Tuning a minibinder against a Flavobacteriales cytochrome c

The starting design is an 88-residue helical minibinder, and its target is a cytochrome c from Flavobacteriales.

Target sequence: MKSLKFILIIFPILIYSQKDSLAISINNGKSLYNDFCIICHMHDGKGQKGIFPPLAKSDYLFKNIQESIKAIKFGGIDGEIIVNGVKYDSKMEKMGLYDDEIADIMNYILNSWENNYDKRITEEYVKSLKTLK

Starting design: SPPNASLEERQRNWPERRANFLARLLVSIVEEFKRLLRAGRGREQIFQALRYLKANFPDIAEFIIEELQKDSDPGARARAQALADRLR

In silico complex, binder last:
């Protein structure tokens, strides 16, 4: 009786906590996006073709999540990248964000503008990323 | 990455952190647009970016337009003037 009830209680709490954590992160990321990213990537994440890469439905973003996080953490990507068939050769400015703030921005970006990514980017994952590899 | 700071310290520093980034970002945007205009490239894309900025962040748009018109390169200045005229 008590062990089964504990299992049932623990499972719903863990499920709610995980979903709340991602939703909270997305909300925090929206605020950070509006303060740091929106001028270049715009309200709709579409950026400006050939100048500021899109984040909305970006093939590069979803193929290169780690590199995208490193671009925020350490500054822009060296050299040309191709996003949805278009070349971009501008480096993104280093934003001076903390690892948890970077995680929150990424969770917002990955789940906005018809983007969908159900794995939460964590502060610990961002902290683990280095400039080399 | 900036050093880890307490939550209270981060909140106190937020306006300065944002302002410092915005200042660097605006310089970087101006430099990128100047590079493109000097090369005779990206005029339509710059126009669309400036139209967005004028509608949503008009002070930023005005700053960028004014800085582009101050370029030492006469071709870039002429292209910046044409962009300013289109945005009126």
């Amino acid at each position: 009786m008590k062990s089964l009830k504990f299992i049932l209680i623990i499972f719903p709490i863990l499920i709610y906590s995980q979903k709340d954590s991602l939703a909270i992160s997305i909300n925090n990321g929206k605020s950070l996006y509006n303060d740091f990213c929106i001028i270049c990537h715009m309200h709709d994440g579409k950026g400006q073709k050939g100048i500021f890469p899109p984040l909305a439905k970006s093939d590069y973003l979803f193929k290169n999540i780690q590199e995208s996080i490193k671009a925020i953490k350490f500054g822009g990507i060296d050299g040309e990248i191709i996003v949805n068939g278009v070349k971009y050769d501008s480096k993104m400015e280093k934003m001076g964000l903390y690892d948890d703030e970077i995680a929150d921005i990424m969770n917002y970006i990955l789940n906005s503008w018809e983007n969908n990514y159900d794995k939460r980017i964590t502060e610990e994952y961002v902290k683990s990323l280095k400039t080399l590899k | 990455s900036p050093p880890n700071a307490s939550l209270e310290e981060r909140q106190r520093n937020w306006p300065e952190r944002r302002a410092n980034f915005l200042a660097r970002l605006l310089v970087s945007i101006v430099e990128e647009f100047k590079r493109l205009l000097r090369a005779g490239r990206g005029r339509e894309q710059i126009f669309q970016a400036l139209r967005y900025l004028k509608a949503n962040f008009p002070d930023i748009a005005e700053f960028i337009i004014e800085e582009l018109q101050k370029d030492s390169d006469p071709g870039a200045r002429a292209r910046a003037q044409a962009l300013a005229d289109r945005l009126r």

The binder's first helix makes most of the contacts. Its R10, R17 and R18 form salt bridges with the target's D100, E101 and D35, while its F21, L25, I29 and F33 rest on a nonpolar stretch that includes the target's F36, I39, I51 and F52. The second helix lies against the target's loop from M42 to I51.

All structures and outcomes here are computed, so they are plausible predictions that no measurement has verified. Each variant carries one or more swaps in the binder and is compared with the template, the best design up to that point.

1. Q11->E changes a first-helix residue with no lasting contact to the target. Computed against the starting design, the swap is flat for binding. The glutamate finds no partner either, so the added charge probably sits too far away to matter. Q11 stays.

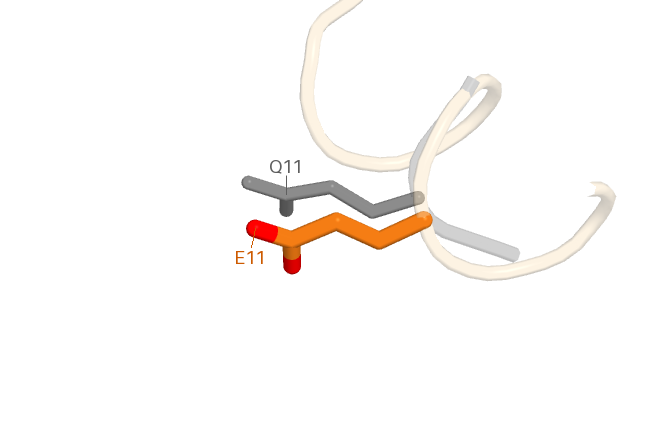
Q11->E, with the old side chain in gray and the new one in orange; target residues, blue in these close-ups, are too distant to appear here. Throughout, dashed lines are the polar contacts of just the one model drawn; the description keeps to bonds found in a majority of the models.

2. E32->Y replaces a first-helix glutamate that only grazes the target's S90. Predicted binding improves greatly, and this variant becomes the template. The tyrosine packs against the target's I51, D89 and S90 and hydrogen bonds to D89. The likely benefit is twofold: a large side chain reaches the target's loops, and a negative charge disappears from beside an aspartate.

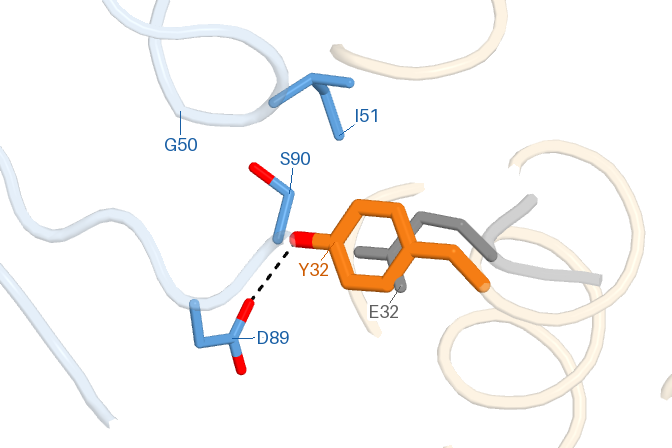
E32->Y with the target's G50, I51, D89 and S90.

3. R10->M/F21->L/L25->Y alters three first-helix contacts. R10 touches the target's Y98 and D100, F21 lies on its F36 and E93 to M95, and L25 on its I39 and C40. After these swaps, the predicted affinity is much lower. M10 holds nothing, L21 reaches only the target's F36 and G96, and Y25 turns to its F36 and M95. The binder's R12 takes over the salt bridge to D100, suggesting that the helix has shifted. No single swap can be blamed, and none is kept.

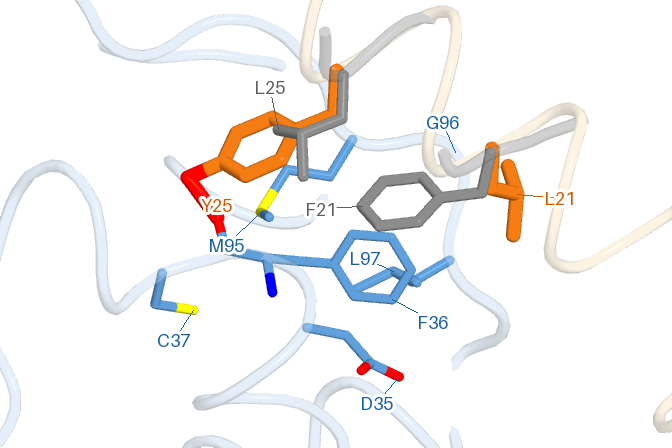
F21->L/L25->Y, with the old binder laid onto the new pose, near the target's D35, F36, C37, M95, G96 and L97.

4. A49->Y enlarges a second-helix residue that touches only the target's Q48. Introduce it and the model gives an improvement in binding, so the tyrosine joins the template. Its ring packs on the target's Q48 and F52, and its hydroxyl hydrogen bonds to the backbone of I39. It seems to fill space that alanine leaves empty, outweighing a lost contact between the binder's L53 and the target's I39.

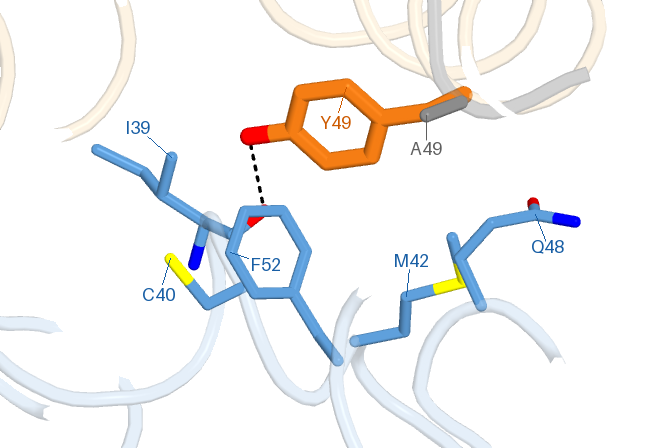
A49->Y with the target's I39, C40, M42, Q48 and F52.

5. R10->I/F21->L/F33->W again replaces the arginine paired with the target's D100 and the ring on its F36, along with F33, which rests on its I51 and F52. Predicted affinity stands far below that of the template, which is retained. I10 makes no stable contact, L21 loses the target's E93 to M95, and W33 keeps only F52. Like variant 3, this one gives up both R10 and F21, hinting that at least one of them matters.

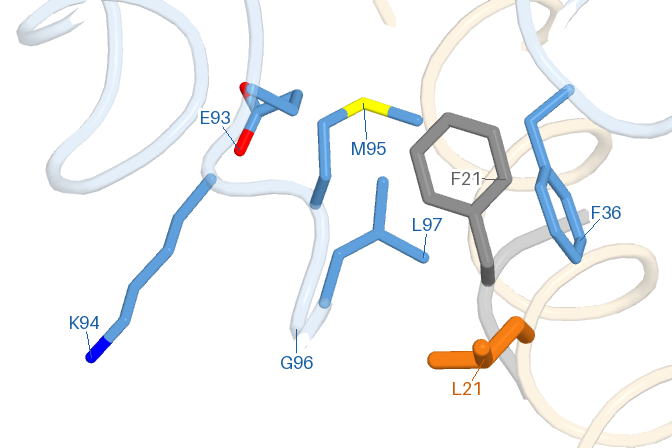
F21->L with the target's F36 and E93 through L97.

6. Q45->S shortens a second-helix residue that leans on the target's I51. The predicted affinity is unaltered, and Q45 stays. Serine keeps that contact and adds a hydrogen bond to the backbone of the target's K49. Such a bond may gain little because it merely replaces one with water.

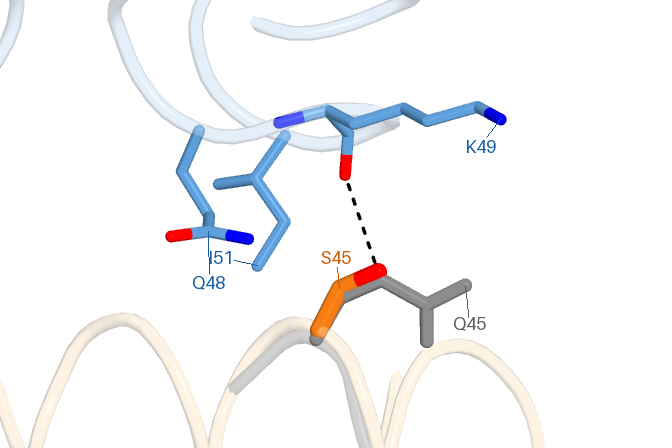
Q45->S with the target's Q48, K49 and I51.

7. Q48->E adds a charge where the binder's second helix just brushes the target's own Q48. Computed against the template, the result is neutral for binding, and the swap is dropped. The glutamate is as peripheral as the glutamine, though the binder's Y49 now touches the target's M42.

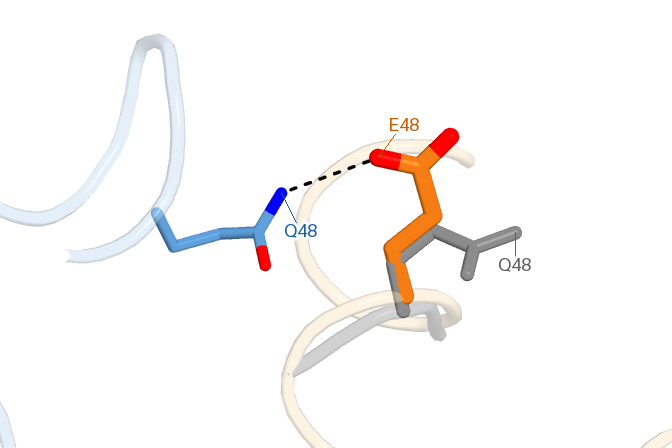
The binder's Q48->E beside the target's Q48.

8. A5->P sits in the binder's opening loop, in only faint contact with the target's Y98 in this template. Modelled binding remains comparable. Proline packs on Y98, and the binder's R10 gains a salt bridge to the target's E101, but these additions at the rim apparently count for little. A5 stays.

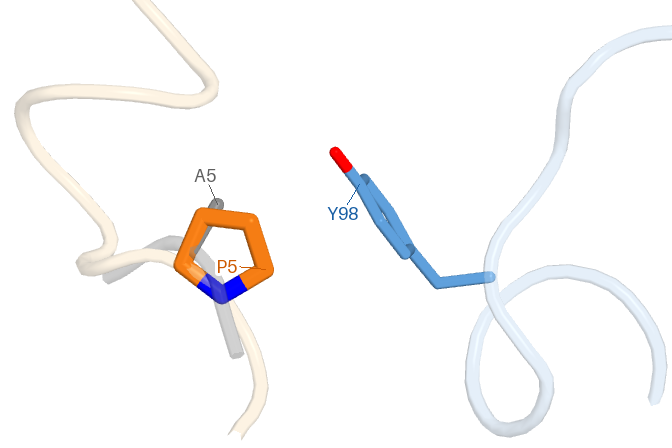
A5->P with the target's Y98.

9. Q45->N returns to the glutamine resting on the target's I51. After the swap, the expected affinity is about the same, and the template is unchanged. Like serine, asparagine touches the target's I51 and bonds to its K49 backbone. The position appears to accept polar side chains of several lengths.

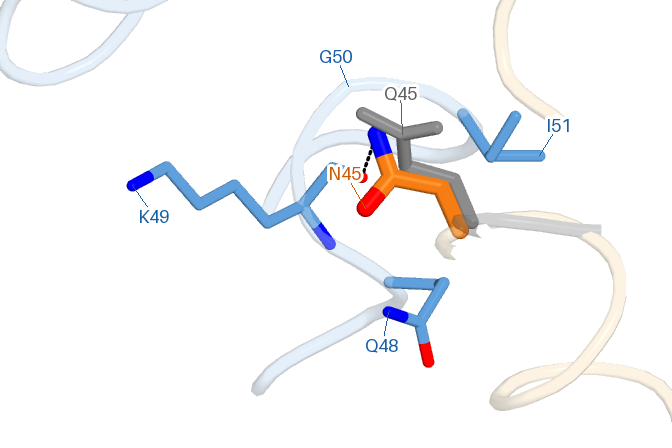
Q45->N with the target's Q48, K49, G50 and I51.

10. L25->I/Y49->W/F57->L reshapes three residues around the target's I39. L25 packs on I39 and C40, Y49 bonds to the I39 backbone, and F57, in a binder loop, covers the target's I38. Together they bring a steep decline in predicted binding and are discarded. W49 preserves the backbone bond, but I25 keeps only C40 and L57 loses its hold. The binder's I60 also leaves the target's I39, and its Y32 stops bonding to D89. Looser packing around the target's helix may be responsible, though the swaps cannot be separated.

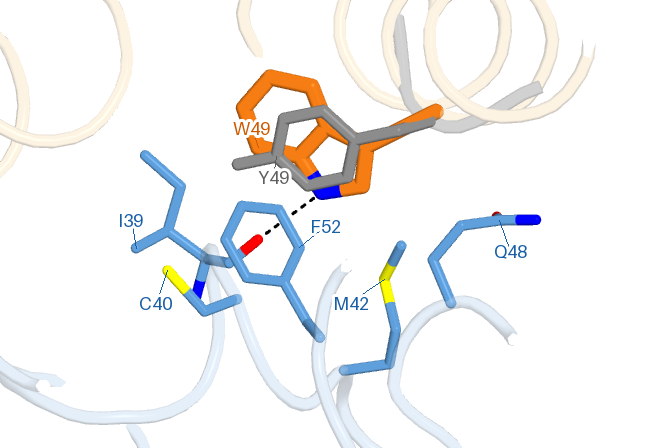
Y49->W with the target's I39, C40, M42, Q48 and F52.

11. N13->R/W14->R/Q45->D spans two helices. N13 has no lasting contact, W14 packs on the target's L32, D35 and F36 and bonds to D35, and Q45 touches its I51. Predicted affinity stands above that of the template, and all three swaps are carried forward. R14 forms a salt bridge with the target's D35, hydrogen bonds to S31 and still packs on L32. R13 remains free, and D45 keeps the I51 contact. More positive charge near an acidic patch could help, but no variant isolates the source of the gain.

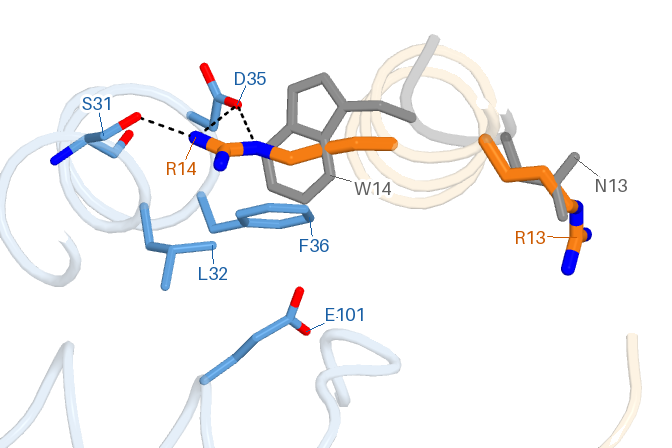
N13->R/W14->R with the target's S31, L32, D35, F36 and E101.

12. F57->R replaces the loop ring that now lies on the target's I38 and I39. The predicted affinity is essentially unaltered, so F57 stays. Arginine hardly reaches I39, while the binder's I29 regains the target's C40. The ring's packing seems dispensable, so its loss alone may not explain variant 10.

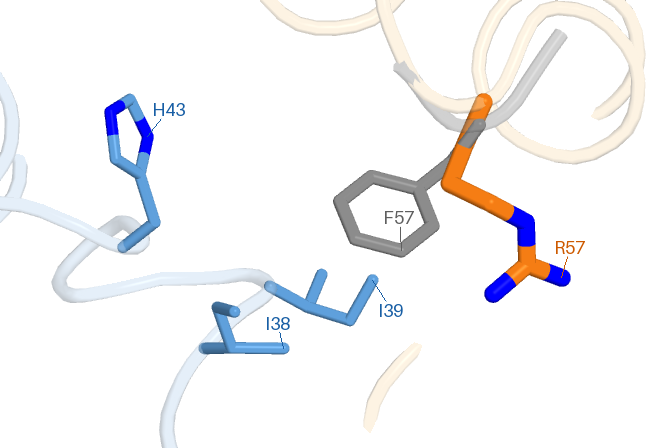
F57->R with the target's I38, I39 and H43.

13. R18->G/L25->F/Y32->G runs along the first helix. R18 pairs with the target's D35 and packs on F36, L25 covers its I39 and C40, and Y32 holds its D89 and S90. Computed against the template, the set is strongly negative for binding and is dropped. The glycines make almost no contact, F25 trades the target's I39 for F52, and the binder's R41 loses a salt bridge to D89. Removing two large side chains probably costs both contacts and stability, since glycine favors helices poorly.

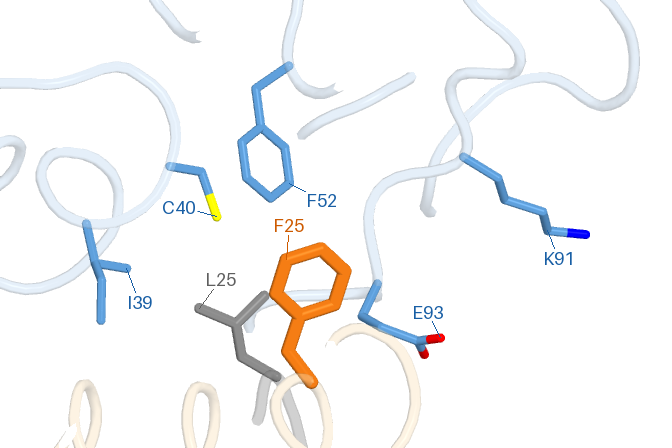
L25->F with the target's I39, C40, F52, K91 and E93.

14. R14->H replaces the arginine that engages the target's S31, L32 and D35. Predicted binding remains comparable, and R14 is retained. Histidine hydrogen bonds to the target's D35 and packs on F36. Tryptophan, arginine and histidine all reach D35, and this result suggests that a salt bridge here is optional.

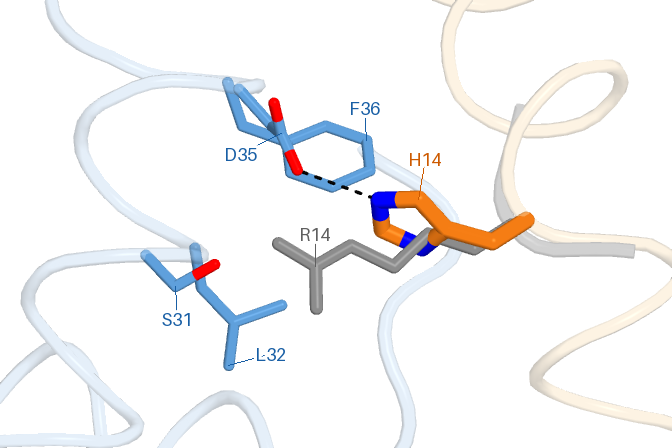
R14->H with the target's S31, L32, D35 and F36.

15. Y32->R exchanges the tyrosine that bonds to the target's D89 and packs on S90. Afterward the computed affinity is about the same, and Y32 stays. Arginine instead packs on the target's I51 and bonds to its backbone. The gain in variant 2 thus probably reflects a long, non-acidic side chain reaching the target more than any particular bond to D89.

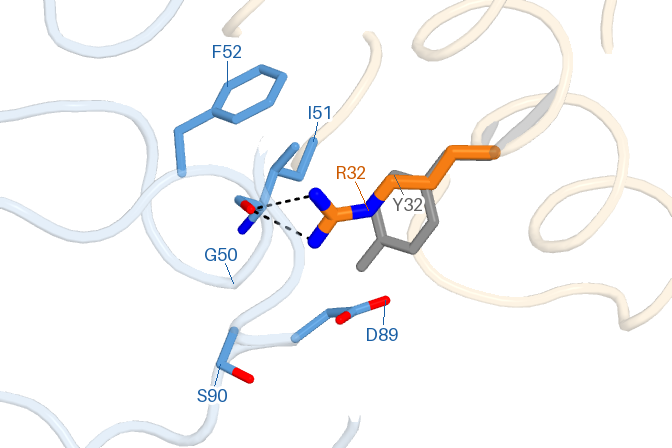
Y32->R with the target's G50, I51, F52, D89 and S90.

16. R17->N/Y49->R/L53->W touches two helices. R17 packs on the target's Y98 and pairs with E101, Y49 lies among its I39, M42, Q48 and F52, and L53 skims its I39. Introduce these swaps and predicted binding falls sharply, so the template stands. R49 bonds to the target's backbone at I39, C40 and G47, and W53 packs on its I39 and F52. However, N17 loses the salt bridge, the binder's L25 leaves I39, and its Y32 and R41 lose their bonds to D89. The new bulk may displace established contacts, though each swap's share is unknown.

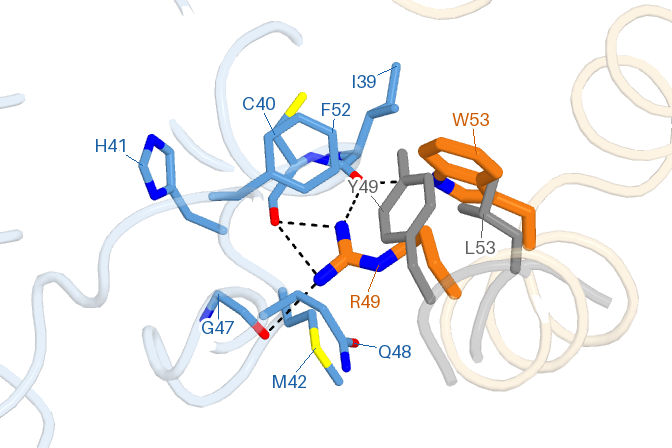
Y49->R/L53->W with the target's I39, C40, H41, M42, G47, Q48 and F52.

The best design is variant 11, which carries N13->R/W14->R/E32->Y/Q45->D/A49->Y. It is predicted to bind far better than the starting design, with a confidently modelled interface.

Final design: SPPNASLEERQRRRPERRANFLARLLVSIVEYFKRLLRAGRGREDIFQYLRYLKANFPDIAEFIIEELQKDSDPGARARAQALADRLR

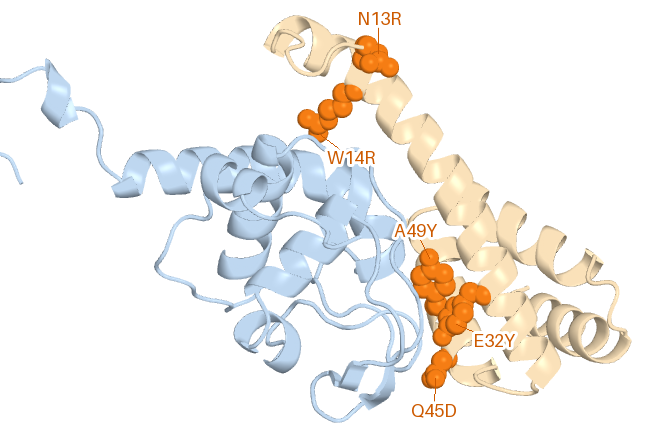
The final complex, with the target in pale blue, the binder in pale orange and the side chains that differ from the start as orange spheres.

For this target, the predictions favor large side chains at two binder positions. Position 32 takes tyrosine or arginine, reaching the target's D89 or I51, in preference to glutamate. Position 49 benefits from a tyrosine that packs on the target's F52 and bonds to its I39 backbone.

The favored design also keeps arginines at 10, 17 and 18 facing the target's D100, E101 and D35, with a hydrogen bond donor at 14. Its nonpolar center has F21 on the target's F36, L25 on I39 and C40, and F33 on I51 and F52. Support for keeping R10, R17, R18, F21, L25 and F33 comes only from combined swaps, so their individual worth is uncertain.

Binder positions 5, 11, 45, 48 and 57 tolerate the single swaps tried, with no predicted gain. The predictions argue against stripping away the arginines that form salt bridges while reshaping the nonpolar center, or changing several side chains around the target's I39 at once, even when new contacts appear.